The binder covers an exposed strand of a PucR family transcriptional regulator from Actinomycetes, along with the loops at either end and the face of a neighboring helix. It is a 64-residue minibinder whose second strand pairs with the target's strand. All structures and effects described here come from computation, not experiment.

Target sequence: MPERVPGAVLGTAPAVPWTRLAEGVRQARLAAEHGRTSGAPVASFADLAGRGLSALLDPETTGAFAEAALAPLVAADRTGPGDLVESLRVWLAAHGQWEPAAARLGVHRHTLRKRIRRAEDLLGRDLDSPGVRAELWLALHPPS

Starting binder: MSSKERIIEILEQIFEKSGGKDERERAVLSRALEDLKERMKDPKEPGSIAFEFGGLIIYIEFDP

Each mutant is built on the running best and compared with it. Mutations are always in the binder.

Gain, loss or no change from I7V/I57L? In the first helix, I7 rests on target A8 and L10. In the second strand, I57 pairs its backbone with target A13 and lies against A15, G24 and V25.

A predicted gain, so both carry forward. V7 adds target V9, L57 keeps the old contacts, and binder K4 and R6 reach the target, although binder E61 loses a hydrogen bond to target R36. The reshaped hydrophobic side chains may seat better, but neither can be credited alone.

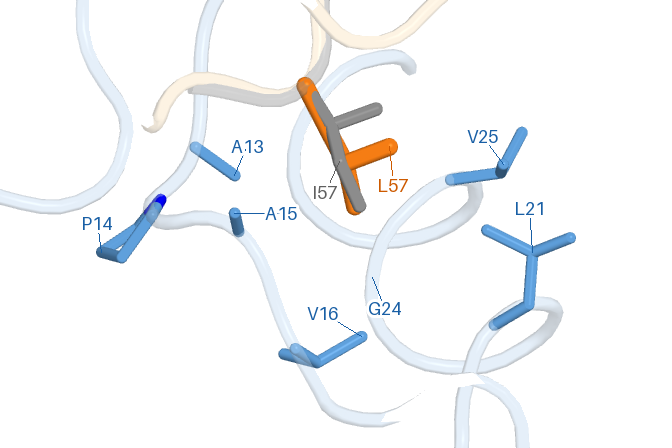
I57L near target A13, A15, G24 and V25, with the old side chain gray, the new one orange and target residues blue. These views use one predicted model apiece and draw its polar contacts as dashes; the text goes by what most predictions agree on, which may be fewer bonds.

Would you expect D63P to help the binder engage the target? Just past the second strand, D63 forms salt bridges with target R4 and R36 and a backbone hydrogen bond with G7.

No, it should hinder engagement severely, and no reliable complex emerges. Proline has neither a charge nor a backbone NH, which this version of the binder may need here.

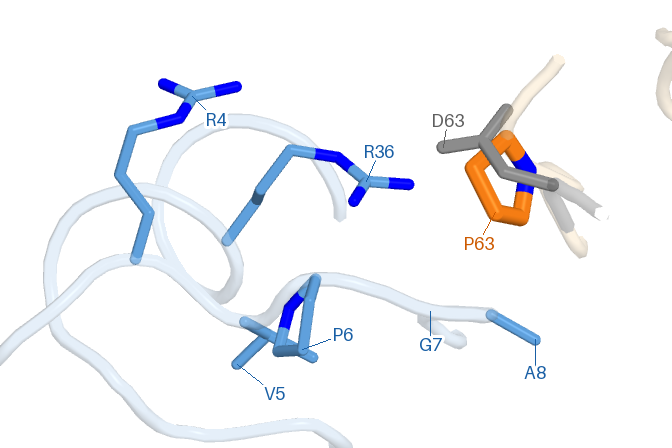
D63P near target R4, G7 and R36.

Say we engineer in F15Y/I58V: what happens? F15, in the first helix, makes no lasting target contact, while I58 in the second strand leans on target L10.

A predicted loss. Y15 stays off the target, V58 still meets L10, and binder S3 loses target P41. Valine may cover L10 less fully, though the tyrosine could also matter.

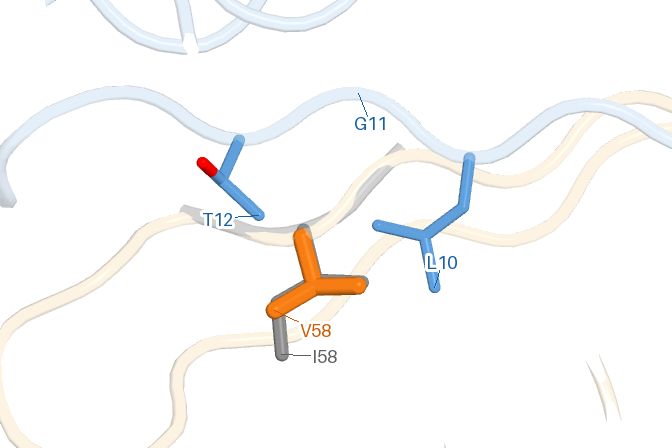
I58V beside target L10, G11 and T12.

Should I worry that R6F/E52Y/D63E might wreck binding? R6 in the first helix touches target P41, E52 in the first strand touches A15, and D63 bridges to R4 and R36.

Yes, binding is predicted to worsen greatly, with no dependable placement of the binder. E63 preserves the charge, so the two new aromatic rings are plausible suspects, but the effects cannot be separated.

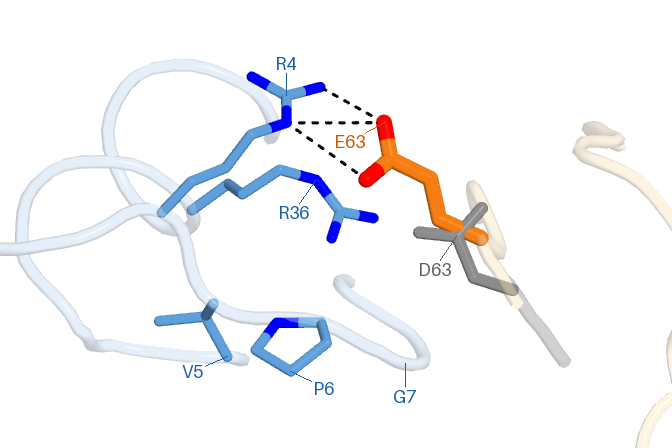
D63E near target R4, G7 and R36.

What does A50M/E52N/F62M do to the interaction? Across the binder's two strands, A50 contacts target V25, E52 contacts A15 and F62 contacts A8.

It loosens the modelled interaction. M50 retains V25, but N52 only grazes A15 and M62 only grazes G7 and A8. Binder L57 also loses target A15, suggesting a poorer fit at both ends of the paired strand.

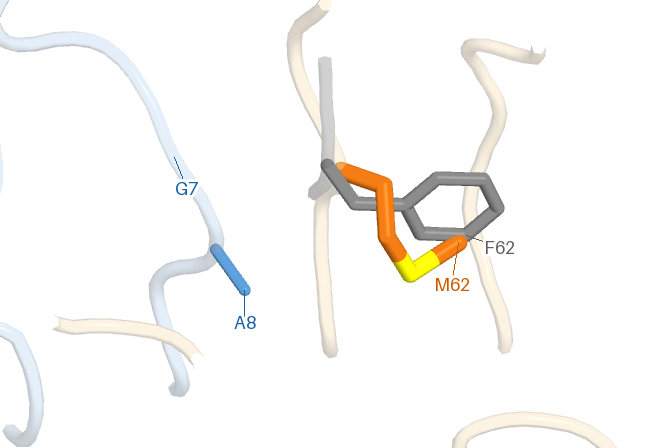
F62M beside target G7 and A8.

Is V7Y/L56R a gain, a loss or neither? V7 sits against target A8, V9 and L10, whereas L56, early in the second strand, just brushes T12, A13 and A15.

A large predicted loss, leaving no credible complex. Tyrosine may be too bulky for the space valine occupies, though the arginine could contribute.

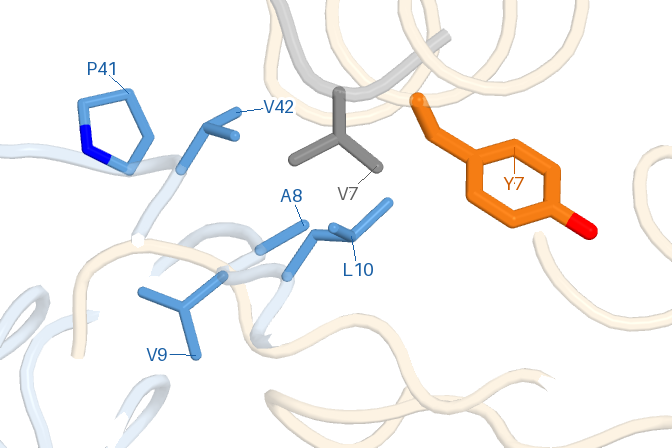
V7Y overlaid on the earlier design's pose, near target A8, V9, L10 and P41.

Would you expect L56K alone to help? The leucine it replaces makes only glancing contact with target T12, A13 and A15.

No, it should hinder engagement. K56 skims A13 and A15, and binder E61 regains its hydrogen bond to target R36, but binder K4 loses target G7 and A8 and binder L57 loses A15. The cost may lie in these shifts elsewhere.

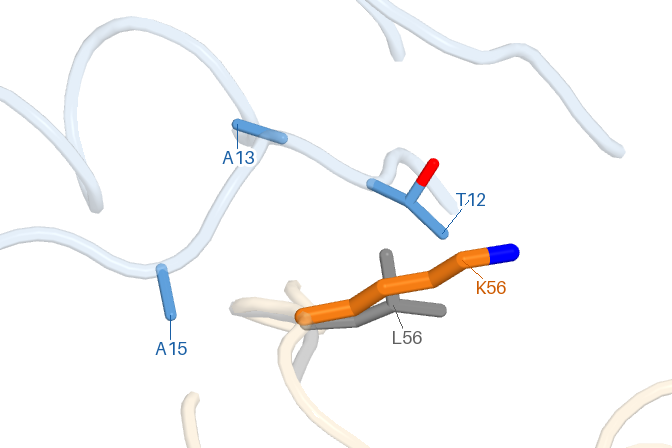
L56K near target T12, A13 and A15.

Say we try the opposite charge, L56E, in place of that leucine skirting target T12, A13 and A15: does anything change?

Yes, a loss is predicted. E56 forms a hydrogen bond to target T12, while binder S3 and K4 lose target P41 and G7, respectively. An added hydrogen bond need not pay off, perhaps because a carboxylate gives up favorable contact with water to make it.

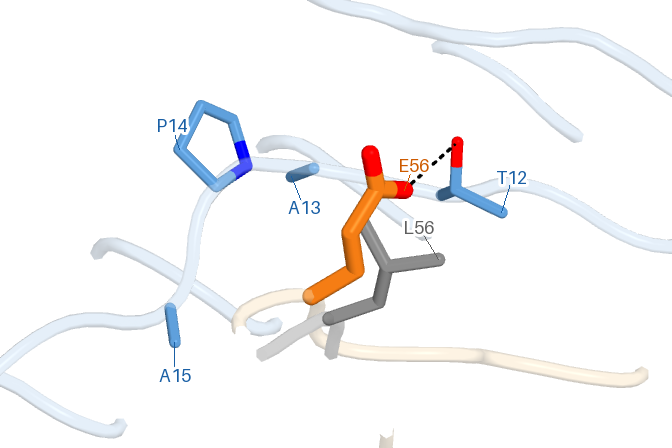
L56E near target T12, A13, P14 and A15.

Is there reason to fear L56V/F62L? L56 lies lightly on target T12, A13 and A15, and F62, at the strand's other end, rests on A8.

Yes, predicted binding falls sharply, and the binder finds no convincing position. Both substitutions stay hydrophobic but are smaller, so lost packing is a possible cause.

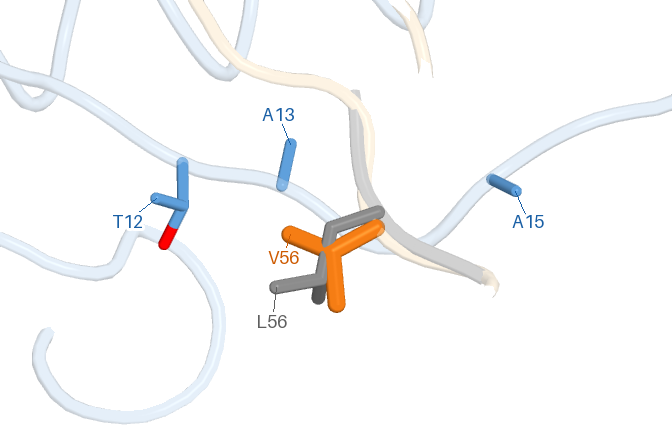
L56V near target T12, A13 and A15.

How does E52R/I60M/D63E affect the interaction? E52 meets target A15, I60 in the second strand meets L10, and D63 pairs with R4, R36 and G7.

The computed interaction loosens. R52 moves to target W18, M60 keeps L10, and E63 preserves both salt bridges and the backbone bond. Binder K4 loses target G7 and A8. Since glutamate reproduces the aspartate's contacts, the charge reversal or the more flexible methionine may be responsible.

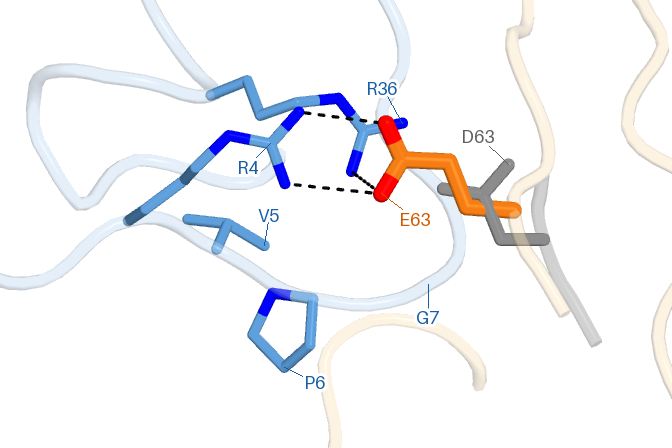
D63E with target R4, G7 and R36.

Gain, loss or no change from I10E/G19P/L56K? I10 in the first helix touches target V42, G19 in a loop has no stable target contact, and L56 brushes T12, A13 and A15.

A predicted gain, and all three join the running best. E10 lies against target L10 and V42, K56 settles on T12, and binder V7 picks up P41. P19 stays off the target but may stiffen its loop. L56K alone was unfavorable, so the benefit presumably comes from its companions or the combination.

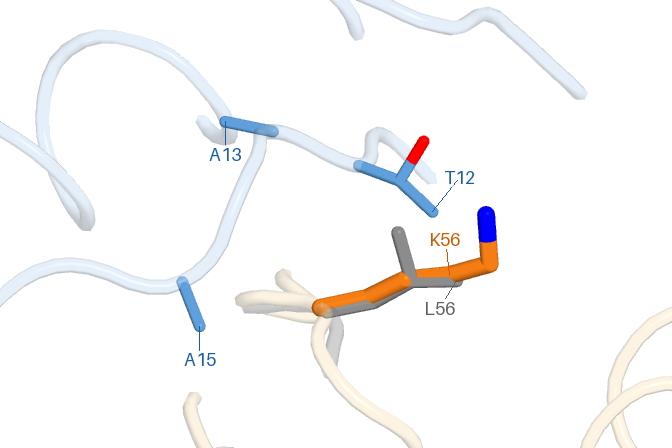
L56K beside target T12, A13 and A15.

Would you expect M40V to help? M40 belongs to the second helix and has no consistent contact with the target.

Yes, it should help, and it is kept. V40 now touches target A8, while binder S3 and V7 lose their contacts with that alanine. Binder D63 moves against target G7 as binder K4 leaves it. A compact, branched side chain probably fits beside A8 better than a long, flexible one.

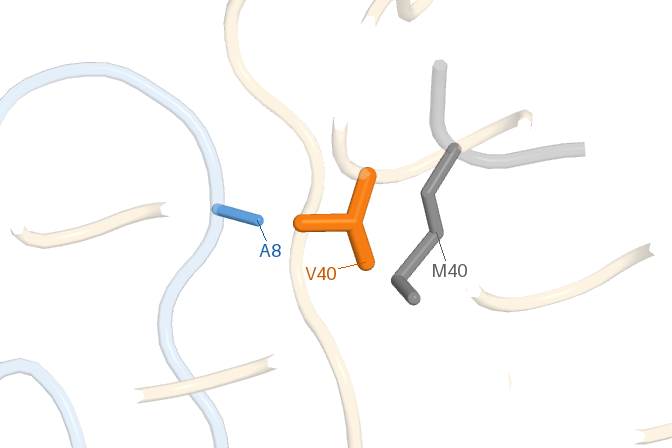
M40V beside target A8.

Say we introduce L57K: is binding expected to change? L57 holds a backbone bond to target A13 and nestles among A13, A15, G24 and V25.

Yes, a large loss is predicted, with no trustworthy complex. Isoleucine and leucine both fit this nonpolar hollow between the target's strand and helix, whereas lysine would probably bury an unpartnered charge.

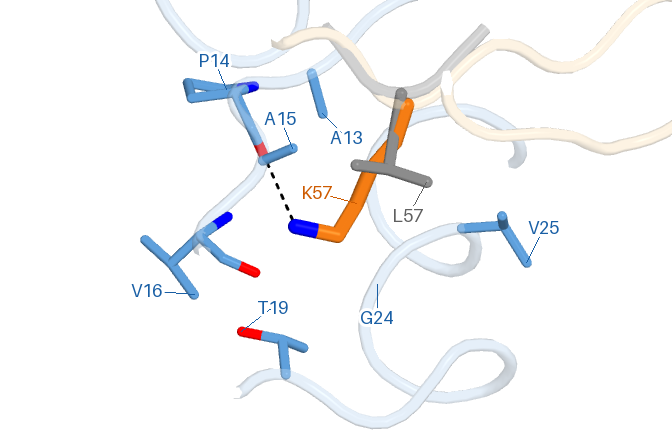
L57K near target A13, A15, G24 and V25.

I'm worried about G55D/D63P; should I be? G55, in the turn between the strands, makes a backbone bond with target A15. D63 now bridges only to R4, while bonding to and touching G7.

No, predicted binding stays about the same, and the running best stands. D55 keeps the backbone bond, and P63 touches G7 but loses the salt bridge and hydrogen bond. The contacts do not settle why proline is tolerated this time: the intervening mutations may reduce reliance on D63, or D55 may compensate.

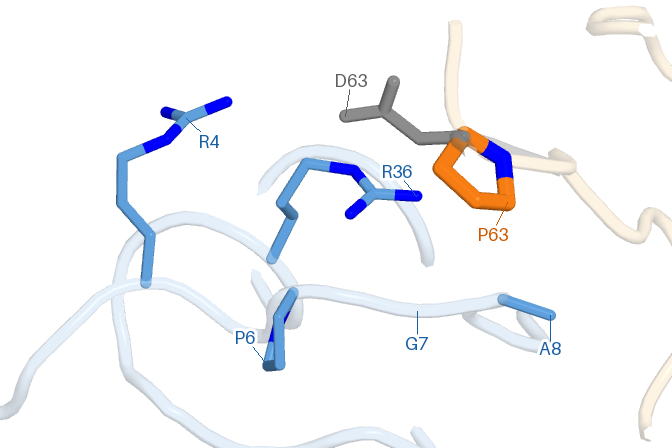
D63P with target R4, G7 and A8.

What does A50V/I58A do to the interaction? A50 faces target V25, and I58 covers target L10.

It is predicted to loosen it. V50 keeps V25, but A58 scarcely reaches L10 and G11, and binder V7 and I60 also lose target L10. Together with the earlier I58V mutant, this suggests that shrinking position 58 undermines the cluster around L10, although neither mutation was tested alone.

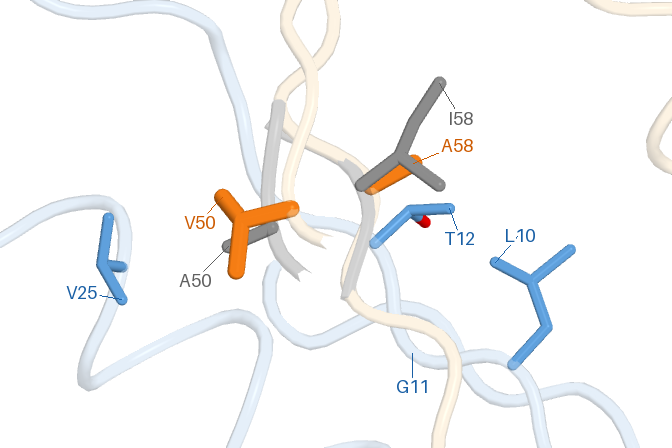
I58A and A50V near target L10, G11, T12 and V25.

Does S3L/L57R/F62L bring a gain, a loss or no change? S3, starting the first helix, hydrogen-bonds to the backbone of target P6 and touches P41. L57 fills the hollow by target A13, A15, G24 and V25, and F62 just reaches G7 and A8.

A large predicted loss, without a reliable binding arrangement. Arginine likely repeats lysine's problem of a charge in a nonpolar site, though losing the serine hydroxyl or the aromatic ring could add to it.

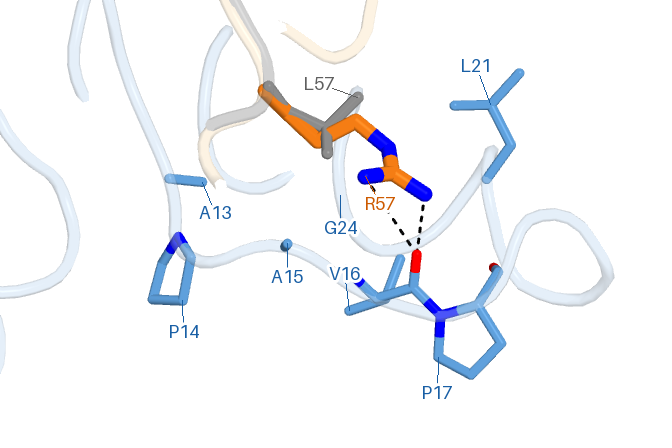
L57R near target A13, A15, L21 and G24.

Which design comes out best overall? The one carrying I7V/I10E/G19P/M40V/L56K/I57L, which is predicted to bind far better than the start, with a confidently modelled interface.

Final binder: MSSKERVIEELEQIFEKSPGKDERERAVLSRALEDLKERVKDPKEPGSIAFEFGGKLIYIEFDP

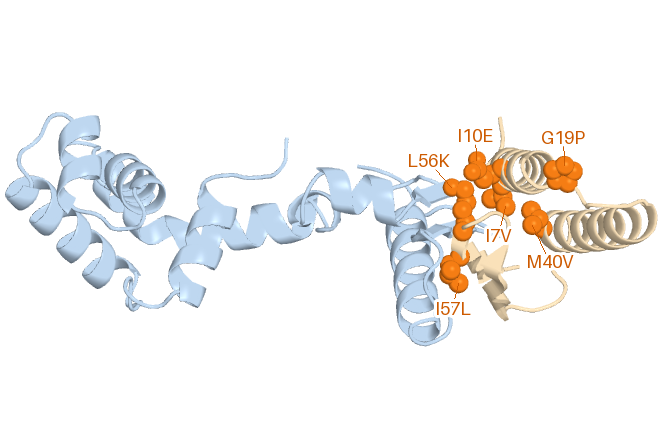
The final complex, with the target pale blue, the binder pale orange and side chains that differ from the start as orange spheres.

What does this target want from a binder? The predictions favor a paired strand, with binder G55, L57, Y59, E61 and D63 making backbone bonds to target A15, A13, G11, V9 and G7, respectively. Position 57 needs a hydrophobic side chain such as leucine, and Y59 lays its ring on target A28, R29 and A32. Target L10 is best surrounded by binder V7, L11, I58 and I60 and the side chain of E10, with a compact valine at binder position 40 against target A8. Acidic E61 and D63 complement target R36 and R4, although the need for D63 depends on context.

The predictions argue most clearly against a positive charge at binder position 57, and against a charge at 56 as a lone change. More tentatively, since these came in combinations, they disfavor a bulky ring at 7, a smaller side chain at 58 and replacing F62.